# Designing a minibinder against dihydrofolate reductase

An exposed stretch of β-sheet poses a mixed chemical problem. Nonpolar side chains lie beside charged ones and polar backbone groups, and a binder must make up for the water it displaces from any polar atoms it covers. The site here is such a surface on dihydrofolate reductase, and the binder is a helical protein of 71 residues. All structures and binding effects described are computed predictions, not experimental findings.

Target sequence: MMSHIVAMDENRVIGKDNGLPWHLPADLAYFKRVTMGHAIVMGRKTFEAIGRPLPGRENIVVTRNRSFRPEGCLVLHSLDEVKQWAAGRNDEEVFIIGGAELFQATMPLADRLYVTKIFASFPGDTFYPPISEQEWEIVSYTQGTIDEKNRYDHAFLIYERKTGRA

Starting binder: SKKDKLEVQDIHGKMYQYLMENGFKKEANTLANLYEKYRNKSKKIVLSIFKKFASKLPGEHSKALFDIIDN

The predicted pose of the binder on its target:
């Protein structure tokens, strides 16, 4: 089972200058809680922005650079390798965590989207693909709380792919 | 307006919580999909959609949802 996990603003911005344009600790805590004990799959730029393998998770980096050998990670070199690797996981939930190119390439394969919507607009250079309402439906909605540490209005949404058999 | 959007957000949150607490998970998620589709419309339009949704629930639950919308 392949899932995306992402935080985005009202215009689907997910990044600026190899980082997040916002500070939202509740989203970081949510990300950790949802992904803990699971495999996480990321592009090389996302791995370098994080700076190290995330503890308690299986860290997979996707890059065409066959010489890239970060300690503590499994490296895959193509979308086909990601597909084959995921198929061997006995329906375990695996998380695509970015960046934008990997989200776009894996969208046709995803079964579930964990989307933190931040109800604000930020300058950004990196975007999540549009979420088609014909293909995806909300199955969970959790309103986030604004407080001193979490200064942006936000909600945690889970989407599941609509079935053609319903 | 920003004040209108926050008011509608609060109403949606209370309706969603009520439905979840009373075992209407499917209906709660239907409401969430409607809200996400129409949240950028005016307060008048979004609350009209919420009222139409509320009218489809069984008697006591419909009344509870209208009380949330109207207060």

Each mutant is made from the best design so far and compared with it.

## 1. N29W

Q: What happens when N29W puts tryptophan in the binder's second helix?

A: The mutant is predicted to bind worse. Asn29 rests against target Val139 and hydrogen-bonds to its backbone. The bulky ring may not preserve that arrangement, but the mutant cannot be placed reliably enough to tell.

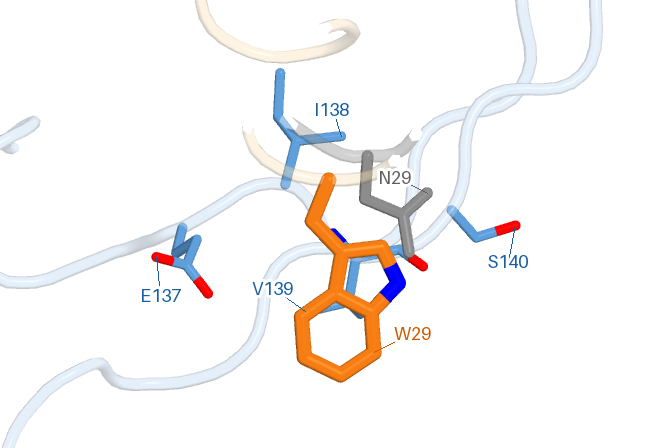
N29W, with the old side chain in gray, the new one in orange, and target Glu137, Ile138, Val139 and Ser140 in blue. In every panel, a dashed line is a polar contact in that particular model; the text goes by what most predictions agree on, which may be fewer bonds.

## 2. N33M

Q: How does N33M fare, one turn farther along that helix?

A: Predicted binding is about unchanged, and the starting design stays. Asn33 touches target Ile138 and hydrogen-bonds to its backbone. Methionine lacks the amide, and its placement is uncertain, so the contacts do not explain the tie.

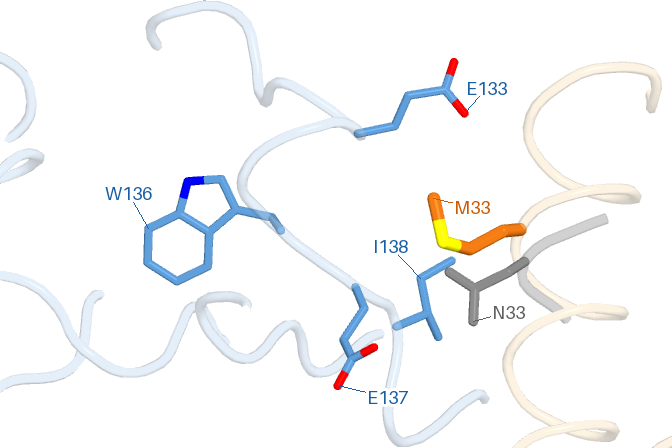
N33M beside target Glu133, Trp136, Glu137 and Ile138.

## 3. N33S+R39H

Q: What does N33S+R39H do by shortening side chains in the second helix and the following loop?

A: The calculation disfavors it. Originally, binder Asn33 bonds to the target backbone, while Arg39 lies against target Phe119 and hydrogen-bonds to Tyr141. The replacements may lack the reach, but their positions are unclear and neither can be blamed alone.

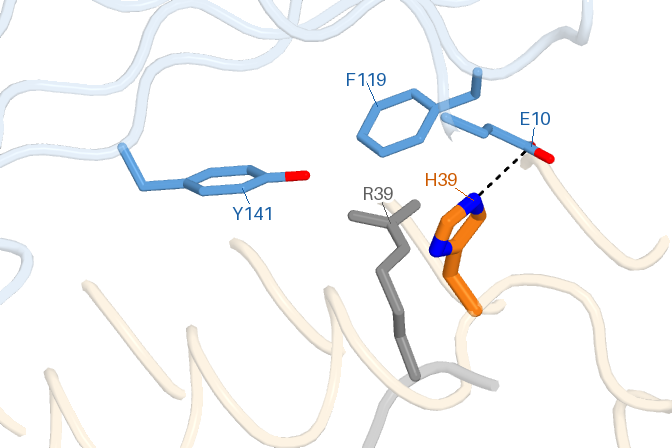
R39H near target Glu10, Phe119 and Tyr141.

## 4. N33K

Q: How does a positive charge, introduced by N33K, suit the second helix?

A: Predicted binding is worse. Lysine is long and flexible, and may be a poor substitute for the compact amide at the backbone of target Ile138. No dependable pose shows where it goes.

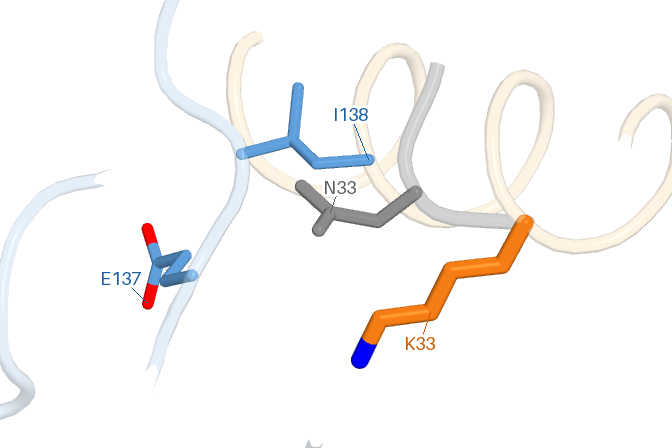
N33K with target Glu137 and Ile138.

## 5. H12Y+N29E

Q: What follows when H12Y+N29E alters the first and second helices together?

A: The pair is disfavored by the calculation. It enlarges the ring that meets target Tyr141 and puts an acid where Asn29 bonds to the backbone of target Val139. Charged glutamate cannot donate a hydrogen bond, which might matter, but the new pose is uncertain and the two effects cannot be separated.

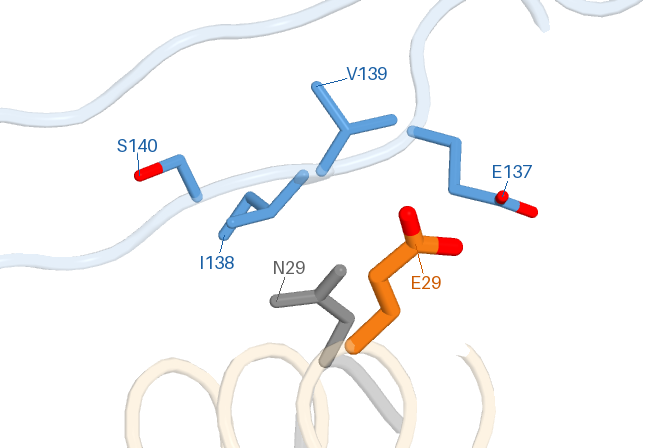
N29E alongside target Glu137, Ile138, Val139 and Ser140.

## 6. N33Y

Q: What is the effect of an aromatic ring from N33Y?

A: This mutant is predicted to bind worse. The amide that bonds to target Ile138 is gone, and tyrosine has no well-defined placement. Since methionine is tolerated here, the ring's bulk or rigidity is a likelier cause than amide loss alone.

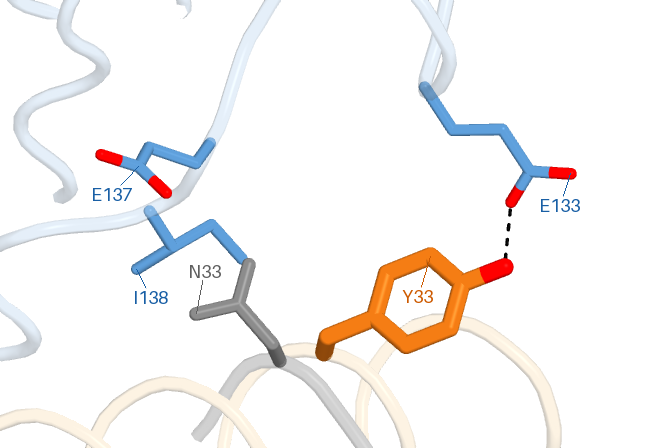
N33Y near target Glu133, Glu137 and Ile138.

## 7. R39V

Q: How does R39V, a small nonpolar replacement in the binder's loop, compare?

A: It is disfavored by the calculation, so the starting design still stands. Valine cannot repeat arginine's side-chain hydrogen bond to target Tyr141 and may fall short of Phe119, although the mutant's binding geometry is unresolved.

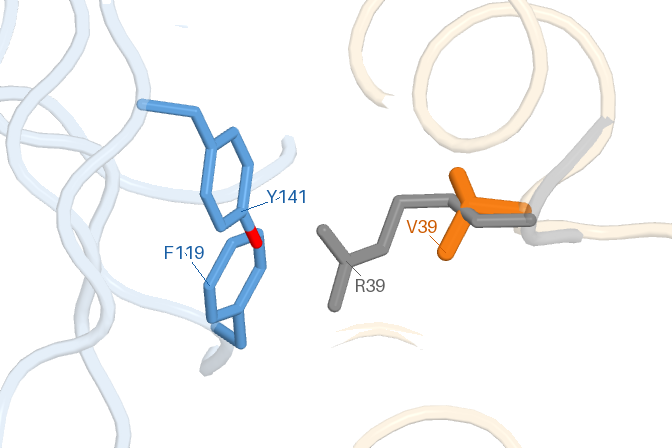
R39V laid onto the earlier design's pose, with target Phe119 and Tyr141.

## 8. Y16M+E36L

Q: What comes of Y16M+E36L, which makes the first and second helices less polar?

A: The mutant is predicted to bind far better, and both mutations are carried forward. Binder Glu36 had a salt bridge with target Lys117 and contact with Ile138; Leu36 instead nestles among Lys117, Phe119 and Tyr141. Those rings and the lysine's hydrocarbon stem plausibly suit leucine better than a charge that is costly to bury.

Binder Met16 only grazes target Tyr141, giving up Tyr16's packing and backbone hydrogen bond there. Elsewhere, binder Lys5 pairs with target Asp153, Ala32 leaves target Tyr141, and Asn29 moves from target Val139 to Glu137 and the Ile138 backbone. Neither mutation can take the credit alone.

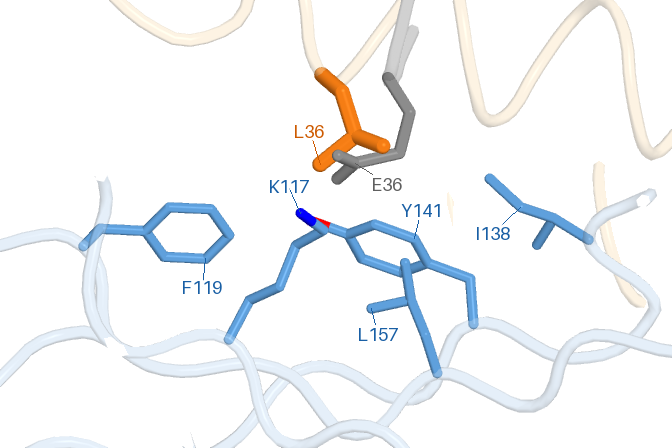
E36L among target Lys117, Phe119, Ile138, Tyr141 and Leu157.

## 9. Q9R

Q: What does Q9R, a longer and charged side chain in the first helix, change?

A: The calculation disfavors it. Gln9 touches target Gln143; Arg9 keeps that contact, reaches Ile146, bonds to the Gly144 backbone and forms a salt bridge with Asp153. The binder shifts, bringing its Met16 against target Tyr141 and its Arg39 and Asn40 to target Glu10. However, binder Lys5 loses target Asp153 and Leu36 loses target Tyr141, which may outweigh the gains.

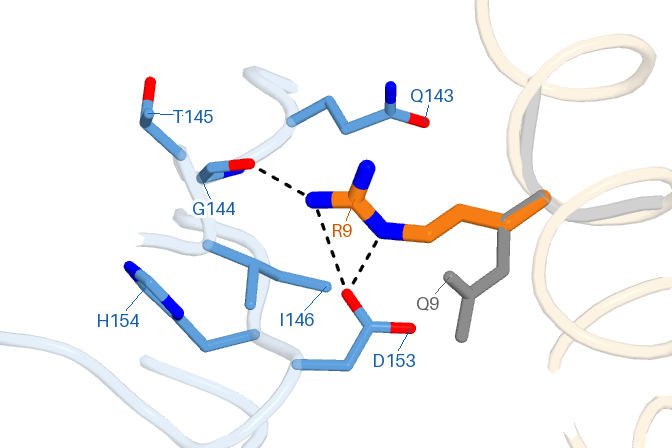
Q9R, with the old binder laid onto the new pose, near target Gln143, Gly144, Ile146 and Asp153.

## 10. Q9R+K26R

Q: How does Q9R+K26R behave, with its additional change in the second helix?

A: It too is predicted to bind worse. Binder position 26 makes no lasting target contact as lysine or arginine. Arg9 repeats its new contacts, the pose shifts, and the same Lys5 and Leu36 interactions disappear, suggesting the same trade-off.

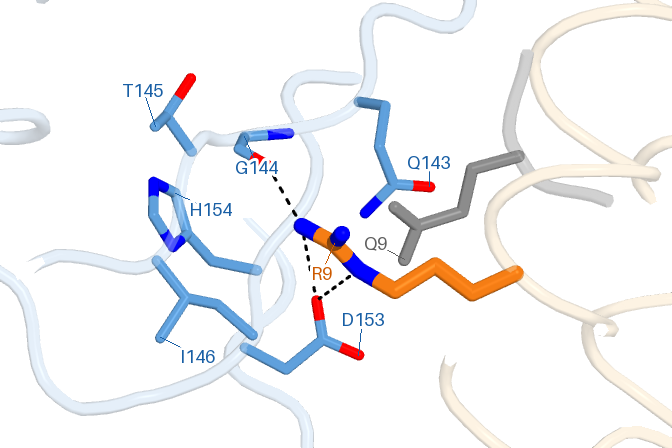
Q9R beside target Gln143, Gly144, Ile146 and Asp153.

## 11. K25R

Q: What does K25R do, keeping a positive charge in the second helix but changing its shape?

A: It is favored by the calculation and joins the best design so far. Lys25 forms a salt bridge with target Glu160, whereas Arg25 engages both Glu137 and Glu160. Its broad guanidinium group probably spans the acids more easily. Binder Met20 also gains contact with target Val139.

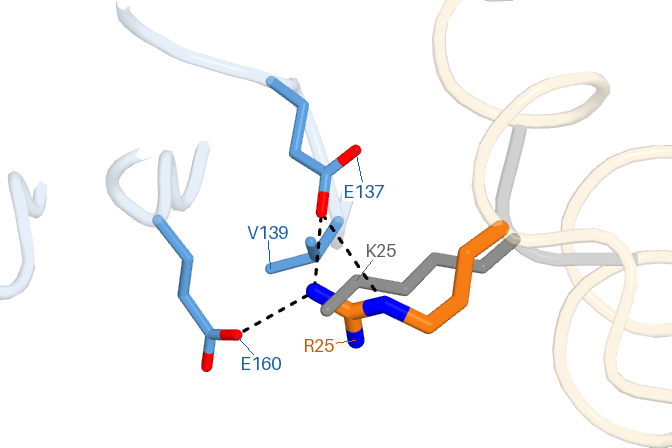
K25R with target Glu137, Val139 and Glu160.

## 12. N33I+R39I

Q: What happens when N33I+R39I adds branched nonpolar side chains to the second helix and loop?

A: Predicted binding is far worse. By now, binder Asn33 only brushes target Glu133 and Ile138, while Arg39 meets target Phe119 and forms a salt bridge with Asp153. Isoleucine cannot make that bridge. This may contribute, but both positions change and the mutant has no trustworthy pose.

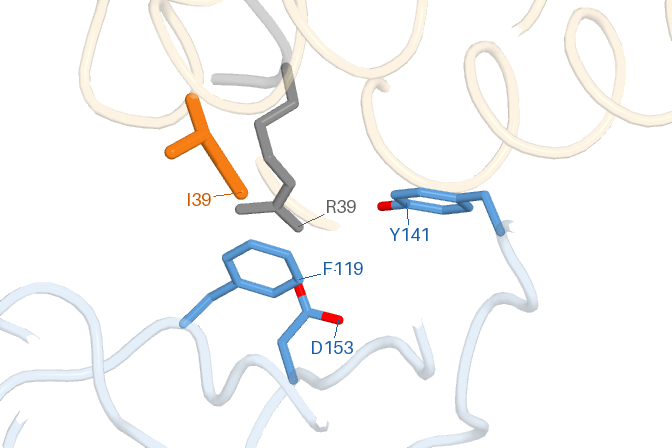
R39I near target Phe119, Tyr141 and Asp153.

## 13. M16F

Q: How does M16F, which returns a ring to this first-helix position, fare?

A: The mutant is predicted to bind better and becomes the best design so far. Where Met16 scarcely reaches target Tyr141, Phe16 lies along Ile138, Val139, Ser140 and Tyr141. A flat, rigid ring seems to cover this strand more fully than a flexible chain.

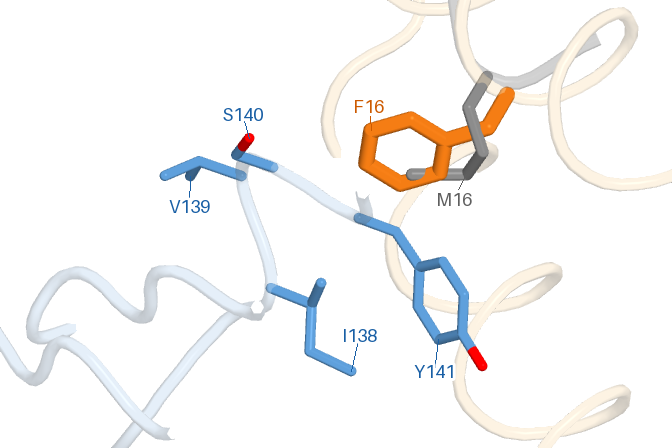
M16F beside target Ile138, Val139, Ser140 and Tyr141.

## 14. Q9S+F16N

Q: What is the effect of Q9S+F16N, placing small polar residues in the first helix?

A: The calculation strongly disfavors it. Ser9 exchanges packing against target Gln143 for hydrogen bonds to Gln143 and Asp153, while Asn16 retains only Tyr141 from the ring's footprint. Binder Leu6 and Asn29 gain contacts, but Met20 loses target Val139 and Arg25 loses its salt bridges. The new interactions apparently cannot repay the lost strand coverage and charge pairing.

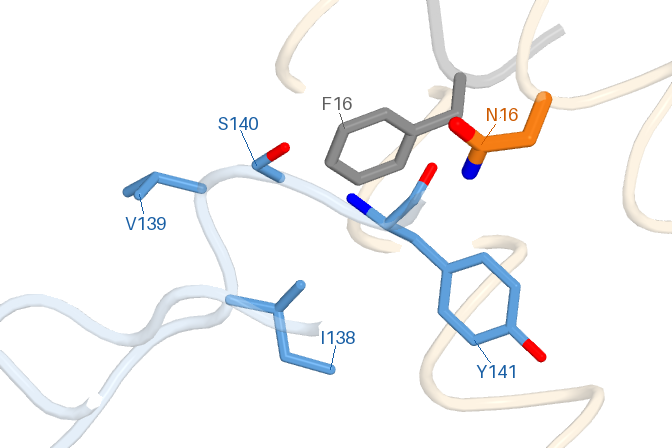
F16N with target Ile138, Val139, Ser140 and Tyr141.

## 15. K5R+L36Q

Q: Where does K5R+L36Q lead, with one change in each of the first two helices?

A: This mutant is predicted to bind far worse. Binder Lys5 no longer has a steady partner at this stage, and Arg5 makes a salt bridge with target Asp153. Gln36 hydrogen-bonds to target Lys117 but gives up leucine's fit against Lys117, Phe119 and Tyr141. Lost nonpolar packing is a plausible cause, though the mutations are not tested separately.

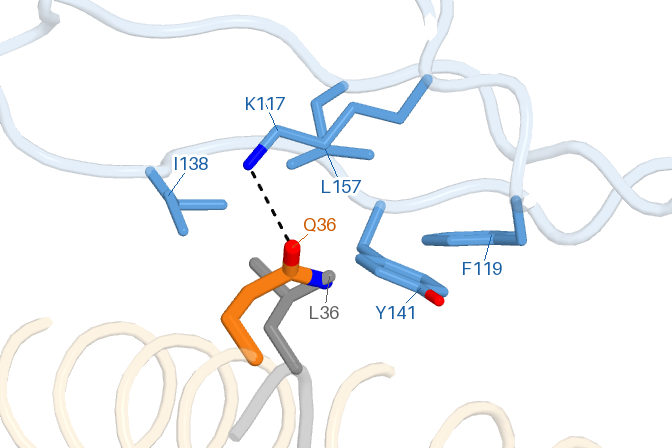
L36Q among target Lys117, Phe119, Ile138, Tyr141 and Leu157.

## 16. R25D+N33K

Q: What results when R25D+N33K redistributes charge along the second helix?

A: The pair is strongly disfavored by the calculation. Arg25's bridges to target Glu137 and Glu160 vanish, and Asp25, possibly repelled by these acids, finds no stable partner. Lys33 touches target Glu133 just as Asn33 does, but it may share the blame, since N33K alone is disfavored in the starting design.

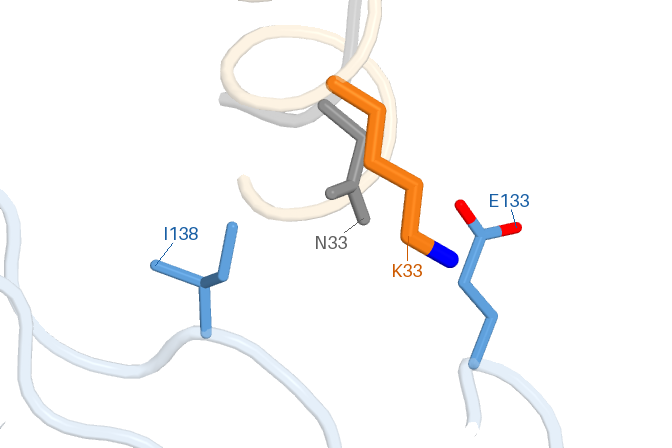
N33K near target Glu133 and Ile138.

## What the predictions favor

The best design overall is mutant 13, which carries Y16F+K25R+E36L relative to the start. It is predicted to bind far better than the starting design, with a confidently modelled interface.

Final binder: SKKDKLEVQDIHGKMFQYLMENGFRKEANTLANLYLKYRNKSKKIVLSIFKKFASKLPGEHSKALFDIIDN

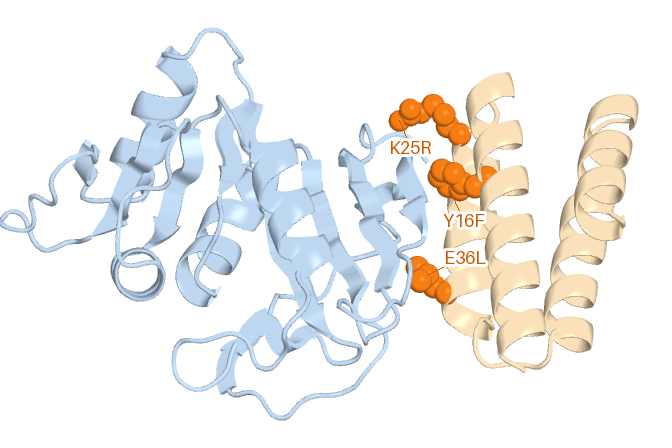
The final complex, with the target in pale blue, the binder in pale orange and side chains that differ from the start as orange spheres.

The predictions favor a nonpolar center. Binder position 16 does best with phenylalanine lying along the target strand from Ile138 to Tyr141, and position 36 with leucine against target Lys117, Phe119 and Tyr141. Binder His12 and Tyr35 also flank target Tyr141, while Met20 and Ala32 cover target Val139 and Ile138, respectively.

Around that center, they favor long, positive side chains: binder Arg25 between target Glu137 and Glu160, and binder Arg39 against target Phe119 and Asp153. They also favor keeping binder Asn29, whose small amide bonds to the target backbone, and Gln9 beside target Gln143. No replacement tried improves on binder Asn33.

The changes to avoid are tryptophan at binder position 29, lysine or tyrosine at 33, and a shorter side chain at 39. Polar amides at 16 or 36 and an acid at 25 also look unfavorable, though that evidence comes from paired mutations. Arginine at 9 is disfavored as well, suggesting that added contacts help predicted binding little when they pull the rest of the interface out of place.